# Tuning an antibody Fv against a ferredoxin-type domain

The target, a 2Fe-2S ferredoxin-type domain-containing protein from Acidobacteriota: MAAPTTLFRPFTRLVKITILGKEFEVPENNPLLRCFQYLAPEAISYGRFCWNGECQSCRISFDLGDESASRAAISCKLMVQDGMRINGLTSEIRYGLRTLDLPKADE

The starting antibody Fv: VH: EVKLLESGGGLVKPGGSLKLSCTASGITISKYGMSWVRQIPEKRLEWVASIQFDGDIDYPDSVAGRFTISRDNVRNILYLQMSSLRSEDTALYYCARDPGFVYWGQGTLVTVSS VL: DIVMTQAAFSNPVTLGTSASISCRSTKSLLFSEDINLLYWYLQKPGQSPQLLIYQVSNRFSGVPNRFSSSGSGTDFTLRISRVEAEDVGVYYCAQDYKLPYTFGGGTKLEIK

Folding the sequences together gives this model.
């Protein structure tokens, strides 16, 4: 596998996102799945993700806050944006992020 | 107030080209994904192009290679360059804001006829 | 491509009563535990489409609560309680589960 510094696109700052209502700071200029890896390096690195858009394991649902409807996207291809709100996760992503103490999806 | 205004439609012969514009106000289109959706004169809606906020672009097979979506983020204008037009491309063309096609313009009519 | 199927006309309804509009997809739209990637739009006469409901259970901002939606997988229903005259138009379902995004053929709401 490539060294950690070669996995991330260059970034100079962190941007804010929310995942199921909880706020996190993640690298700018990176795909969202890479940002999940930033937050949970071991679990995401060893997860069964293709990292090339061919599988559906990294799917999420998100919106942008300002009167937007949510939509699905493949997090390995979706570039992160400041203010992005992740409101749905596949089981694979939720398990990969289990150390983040996210709220239960269905309460 | 969000307003989307399409222009550039008209009558063109098969094989011809047109460039559609969508001028946006009340939103910054670079913050959102934008799409073109067409409505065939009687009723059908068909998605024809999207550009995401990060610049990722998608087309259906029916227009791939013939249509090009682009945007001018400074002037807040979305474009659809259409080439190799066919009679089945005749439709009212809307621009719409993603996610969810939540705002639509009033459309610009493209008629492809010999 | 995922085909979205709707009847062309609703069962006619009297103003103030309930209407239901069905939509069926050729593939399951279930994305996660409780999220289905199914959307509802209304096109009123002479107007552009407008979003009513996204991902089955969410009304878009400004949409009256007499609009609701249910269903999962391949079968979905839009319900309009207390139908009003301004609800007349064509209702479309759509999916963003898989490219290309596709719309149903539309269901025209008929008033008795």

The site combined the target's strands around Arg59–Ser61, Arg71–Ala72 and Gly88–Leu89 with loops at Leu64–Ser70 and Leu78–Gln81. All structures and outcomes here were computed predictions, and none came from an assay. Heavy and light chain residues are marked H: and L: and numbered sequentially along each chain; residues without a prefix belong to the target. Each step began from the best design so far and was compared with it.

## CDR-L1 and CDR-H3

Step 1 was L:Phe31Leu, in CDR-L1, where the phenyl ring had rested against Arg59, Ile60, Gly88, Leu89 and Thr90. The design ranked far worse and was dropped. No reliable pose emerged, so the leucine's contacts were unknown, though losing a broad ring that bridged neighboring stretches of the target was a plausible cause.

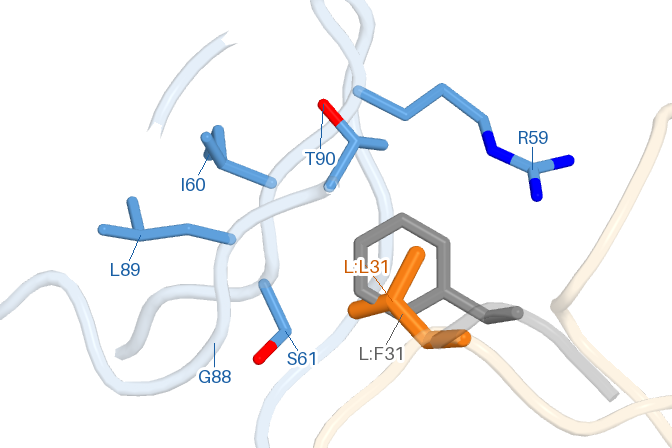
L:Phe31Leu beside Arg59–Ser61 and Gly88–Thr90, with the old side chain in gray, the new one in orange and target residues in blue. Only one of the repeated predictions is pictured each time, with dashes for its possible hydrogen bonds; the discussion ignores those that don't recur across predictions.

Step 2, H:Pro99Asp, replaced a CDR-H3 proline that lay against Leu64 and Arg71. The modelled interface improved, and this became the best design so far. Aspartate hydrogen-bonded to Ser68, and its backbone paired with that of Ala69. Nearby, the H:Asp98 backbone bonded to Arg71 and L:Asp96 to the Ala72 backbone. Proline has neither a backbone NH nor a polar side chain, so aspartate probably suited this polar loop better.

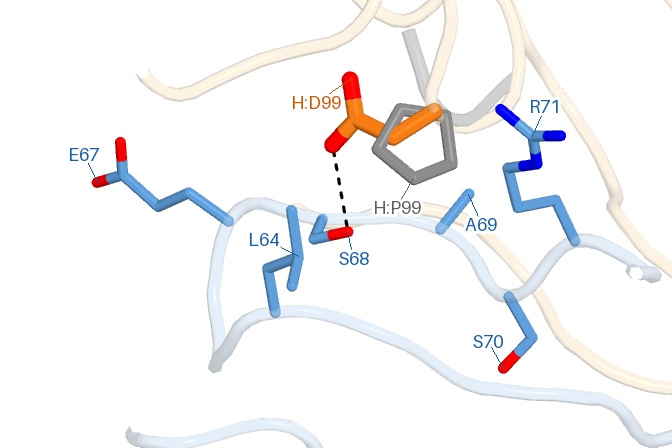
H:Pro99Asp with Leu64 and Glu67–Arg71.

In step 3, L:Tyr39Ser removed a CDR-L1 tyrosine that hydrogen-bonded to the Ser70 backbone. The ranking hardly moved, and tyrosine stayed. Serine made no lasting contact, and the bonds from H:Gln52 to Arg71 and L:Asp96 to Ala72 disappeared, while L:Tyr101 settled against Arg71. The tyrosine's bond appeared dispensable.

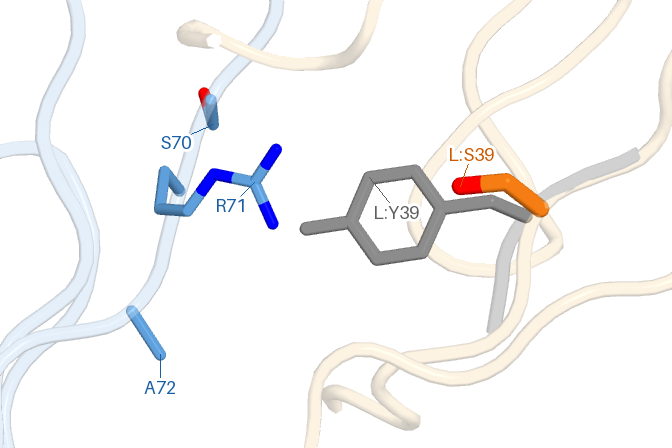
L:Tyr39Ser near Ser70, Arg71 and Ala72.

## CDR-H2 and CDR-L2

Step 4 tried H:Phe53Gly, at a CDR-H2 ring that leaned on Met79 and Gln81. It was predicted to bind worse and was discarded. Glycine had no steady hold on the target, and the backbone bond between H:Asp99 and Ala69 went too. Removing the side chain presumably left this patch uncovered.

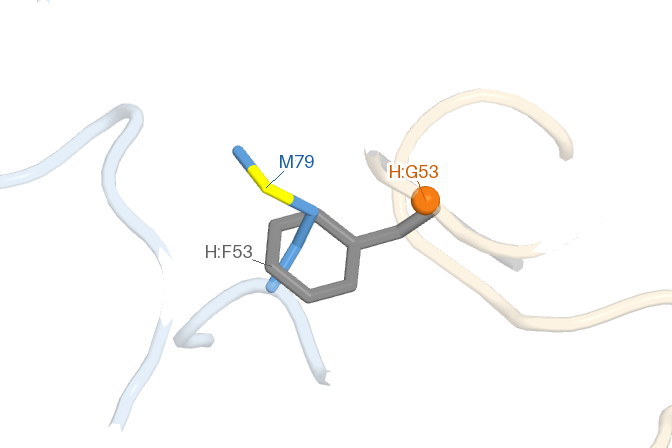
H:Phe53Gly near Met79, with the old binder superposed on the new pose.

Step 5, H:Phe53Lys, changed the same ring over Met79 and Gln81. This design ranked far worse, so phenylalanine remained. Lysine touched only Gln81, and H:Asp99 again lost its bond to Ala69. A flexible, charged chain beside an uncharged patch may have cost more than an empty space did.

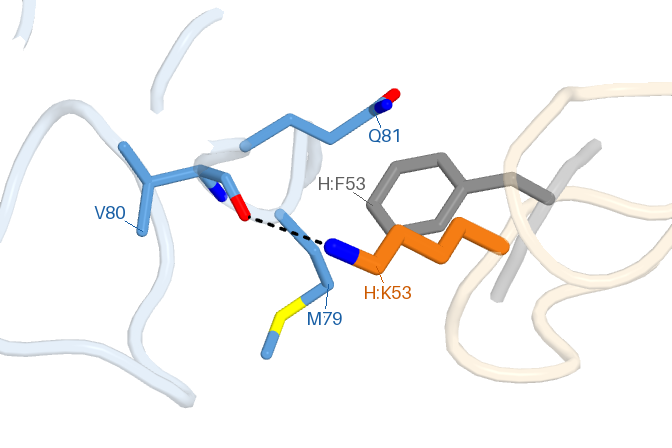
H:Phe53Lys alongside Met79, Val80 and Gln81.

Step 6 exchanged that ring on Met79 and Gln81 through H:Phe53His. The mutation was predicted to be helpful and was carried forward. Histidine lay against Gln81 and hydrogen-bonded both to it and to the Met79 backbone, which H:Asp54 now bonded as well. Although H:Asp98 and H:Asp99 lost their backbone bonds to the target, a flat ring with polar nitrogens seemed a closer match here.

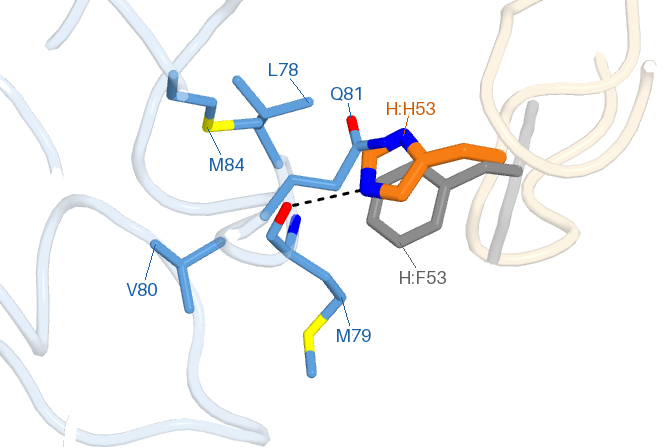
H:Phe53His with Leu78–Gln81 and Met84.

Step 7 was L:Phe60Tyr, at a CDR-L2 residue in contact with Glu67. It was predicted to be harmless, with no clear gain, and was not adopted. Tyrosine touched Glu67 and Ala69 and bonded to the Glu67 backbone, while H:Asp99 regained its bond to Ala69. The new hydrogen bonds may simply have replaced equally good ones to water.

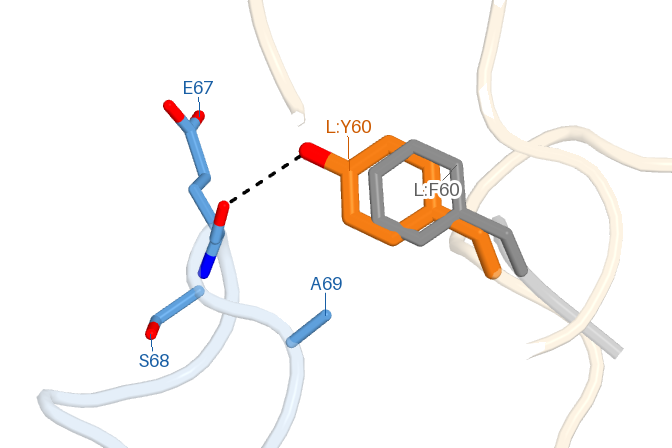
L:Phe60Tyr next to Glu67, Ser68 and Ala69.

In step 8, H:His53Leu replaced the histidine bonded to Gln81 and the Met79 backbone. The modelled interface deteriorated sharply, and histidine was retained. Leucine still touched Gln81 but could form neither bond, and H:Asp54 lost its own to Met79. Since phenylalanine had done reasonably well without such bonds, ring shape probably mattered alongside polarity.

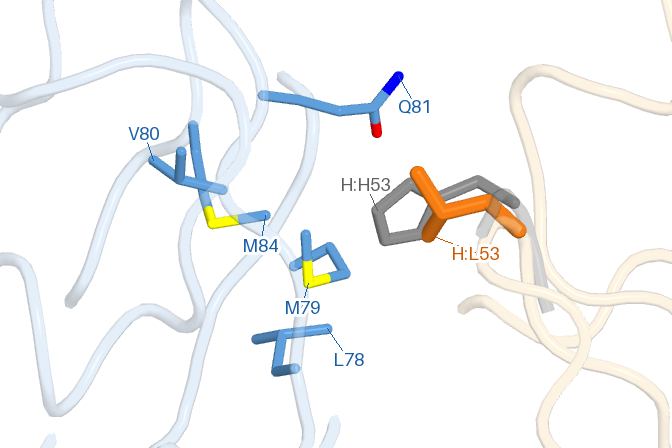
H:His53Leu among Leu78–Gln81 and Met84.

## The rim and the surroundings of Leu64 and Arg71

Step 9, L:Glu33Tyr, altered a CDR-L1 residue with no consistent target contact. The design ranked about the same and was set aside. Tyrosine found no partner either, although the bond from H:Asp99 to Ala69 reappeared. This position seemed to lie outside the working interface.

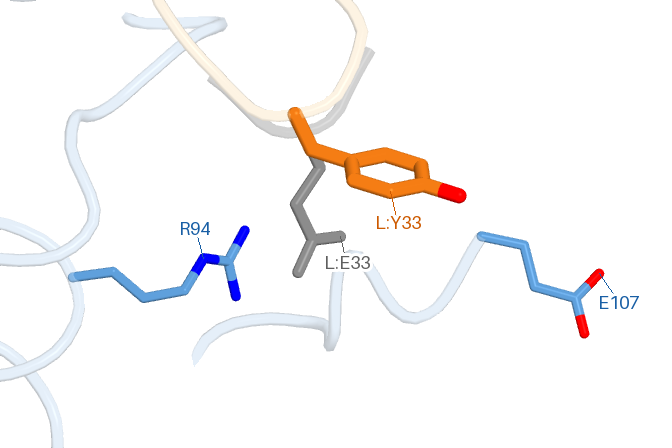
L:Glu33Tyr, shown with Arg94 and Glu107.

Step 10 made H:Tyr32Val in CDR-H1, where the ring had covered Leu64. Predicted binding worsened, so tyrosine was kept. Valine only grazed Leu64, and hydrogen bonds from H:Arg97 and H:Tyr103 to Glu67 and from H:Asp99 to Ser68 vanished. The ring may have both shielded the leucine and steadied CDR-H3 against the target loop.

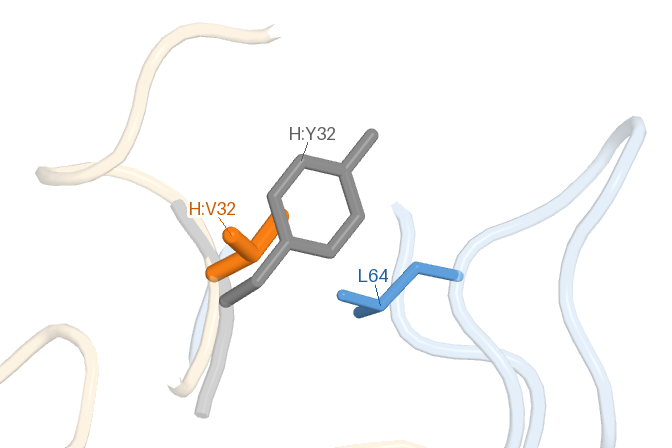
H:Tyr32Val facing Leu64.

Step 11 introduced H:Gly100Trp at a CDR-H3 glycine that lightly brushed Ala69 and Arg71. It ranked worse and went no further. Tryptophan pressed against Arg71, and the H:Asp98 backbone bonded to that arginine again. These gains did not explain the result; crowding or lost backbone freedom might have.

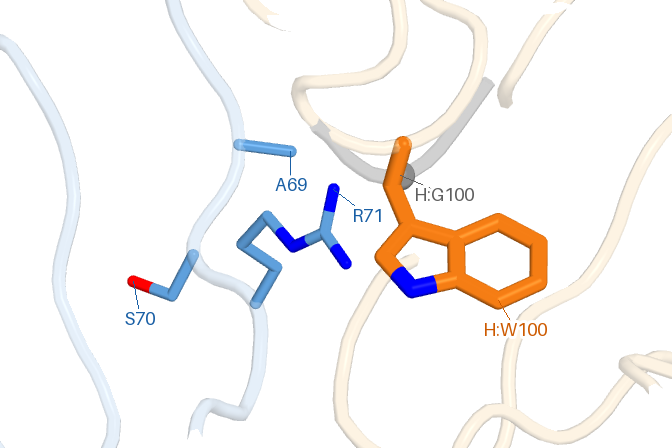
H:Gly100Trp beside Ala69, Ser70 and Arg71.

With H:Asp99Tyr, step 12 replaced the aspartate bonded to Ser68. The mutation was predicted to be harmful and was rejected. Tyrosine lay against Phe62, Leu64 and Arg71, but the Ser68 bond was gone, as were the contacts of H:Val102 with Ala69 and L:Phe31 with Ser61. As with proline, packing here appeared to be worth less than a short polar side chain.

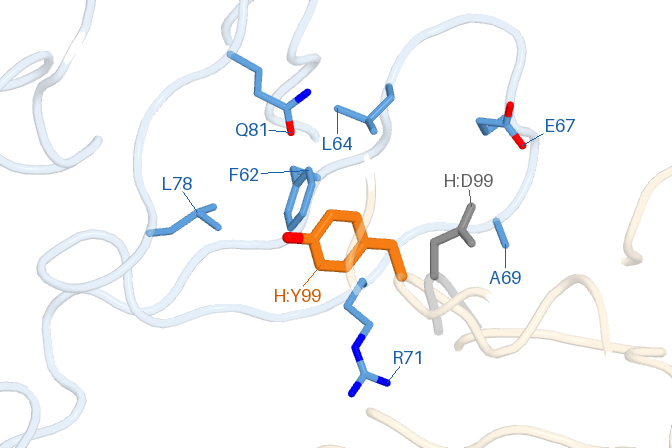
H:Asp99Tyr with Phe62, Leu64, Glu67, Ala69 and Arg71.

Step 13, L:Leu37Glu, changed a CDR-L1 leucine resting on Ala72. The modelled interface deteriorated, and leucine stayed. Glutamate still touched Ala72 but formed no salt bridge with nearby Arg59. Placing an unpaired charge against a methyl group likely carried a desolvation cost.

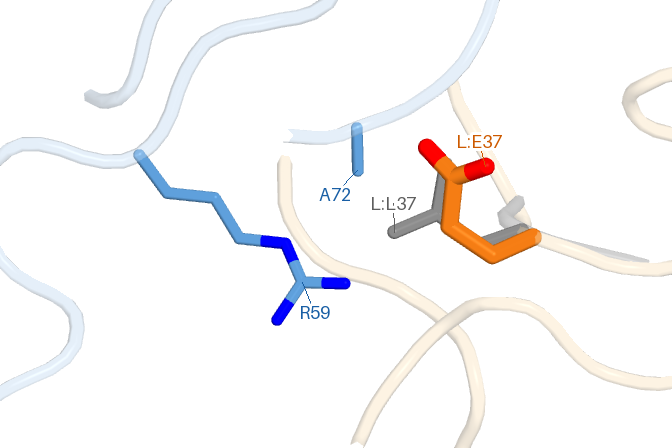
L:Leu37Glu near Arg59 and Ala72.

Step 14 was L:Tyr97Phe, at a CDR-L3 residue that packed against Arg59 and bonded to it through its own backbone. The ranking was essentially unchanged, and the mutation was not kept. Phenylalanine preserved both interactions, suggesting that the hydroxyl contributed little.

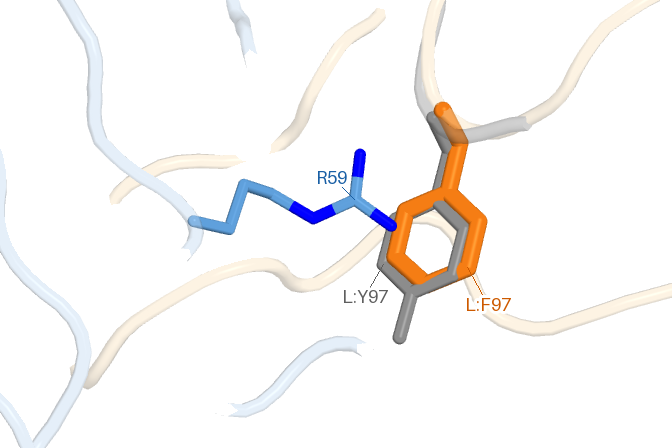
L:Tyr97Phe against Arg59.

Step 15 combined H:Arg97Thr and H:Asp99Tyr, replacing CDR-H3 residues bonded to the Glu67 backbone and to Ser68, respectively. The pair was predicted to bind worse, and neither was kept. Threonine made no stable contact, tyrosine again met Phe62, Leu64 and Arg71, and H:Gln52 lost its bond to Arg71. Because the tyrosine alone had already ranked worse, the effect of removing the arginine remained unclear.

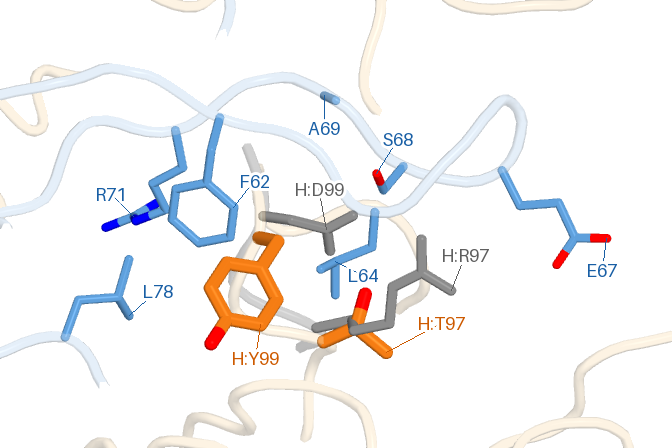
H:Arg97Thr and H:Asp99Tyr with Phe62, Leu64, Glu67–Ala69 and Arg71.

## The target strands and the Met79 loop

In step 16, L:Phe31Val shortened the side chain spanning Arg59–Ser61 and Gly88–Thr90. The design ranked far worse and was abandoned. Valine reached only Arg59, so it was probably too short to link the two stretches.

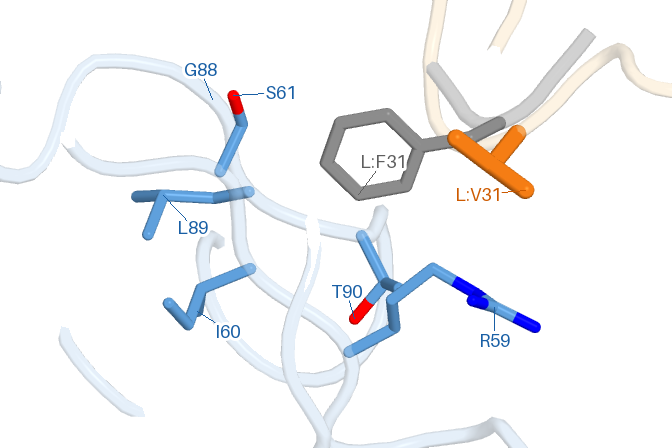
L:Phe31Val with Arg59–Ser61 and Gly88–Thr90.

Step 17, H:His53Val, again replaced the histidine bonded to Gln81 and the Met79 backbone. Predicted binding fell steeply, leaving histidine in place. Valine touched only Met79, H:Asp54 lost its bond there, and light chain contacts with Arg59 and Ser61 slipped, despite added bonds to Ser70 and Arg71. Like leucine, valine offered neither a flat face nor polar atoms, the likely reason it fared poorly.

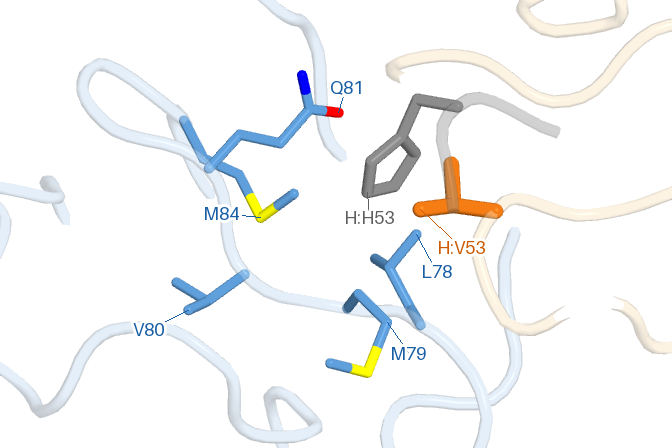
H:His53Val beside Leu78–Gln81 and Met84.

Step 18 paired L:Phe31Leu with L:Ser32Asn. The phenylalanine had spanned Arg59–Ser61 and Gly88–Thr90, while the serine had only skimmed Leu89. The modelled interface improved, and both mutations were kept. Leucine covered Arg59–Ser61 and Gly88, asparagine hydrogen-bonded to the Leu89 backbone, and L:Asp96 gained packing against Ala72.

Asparagine may have secured the strand that the smaller leucine no longer fully covered. However, it was never tested alone, and the lone leucine in step 1 had a different heavy chain, so neither mutation could take the credit.

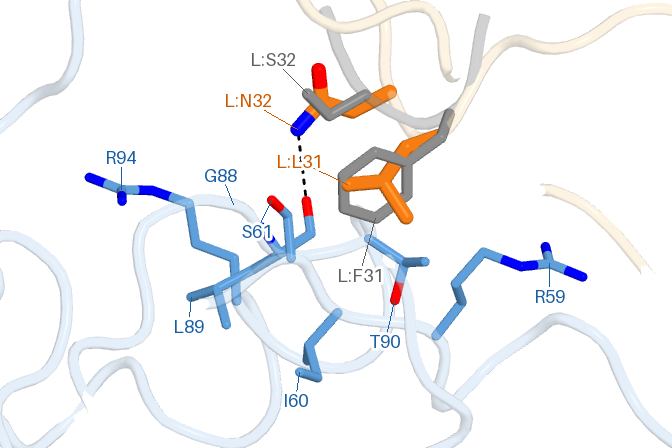
L:Phe31Leu and L:Ser32Asn with Arg59–Ser61, Gly88–Thr90 and Arg94.

## What this target wants from a binder

The best design overall came from step 18: VH: EVKLLESGGGLVKPGGSLKLSCTASGITISKYGMSWVRQIPEKRLEWVASIQHDGDIDYPDSVAGRFTISRDNVRNILYLQMSSLRSEDTALYYCARDDGFVYWGQGTLVTVSS VL: DIVMTQAAFSNPVTLGTSASISCRSTKSLLLNEDINLLYWYLQKPGQSPQLLIYQVSNRFSGVPNRFSSSGSGTDFTLRISRVEAEDVGVYYCAQDYKLPYTFGGGTKLEIK

It carried H:Phe53His, H:Pro99Asp, L:Phe31Leu and L:Ser32Asn, ranked far better than the start, and had a confidently predicted interface.

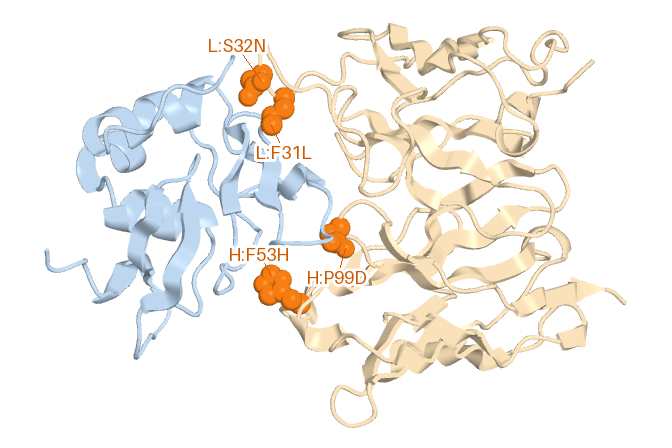
The whole final complex, with the target in pale blue, the binder in pale orange and side chains that differ from the start as orange spheres.

On the heavy chain, the predictions favored a flat ring at position 53, preferably histidine, which could bond to the Met79 backbone while lying against Gln81. They also favored the large ring of H:Tyr32 over Leu64, a short polar H:Asp99 at Ser68 and Ala69, and a compact H:Gly100. In the final model, H:Gln52 and a salt bridge from H:Asp98 held Arg71, though neither residue was varied.

On the light chain, they favored coverage of both Arg59–Ser61 and Gly88–Leu89, either by L:Phe31 or, better, by L:Leu31 with L:Asn32. Nonpolar L:Leu37 suited Ala72, and either tyrosine or phenylalanine served at L:97 against Arg59. The substitutions tried at L:33, L:39 and L:60 made little difference.

The predictions argued against glycine, lysine or aliphatic residues at H:53, valine at H:32, bulky aromatics at H:99 and H:100, a negative charge at L:37, and shrinking L:31 on its own. They favored side chains matched to the local shape and polarity of the target over those that merely added contacts.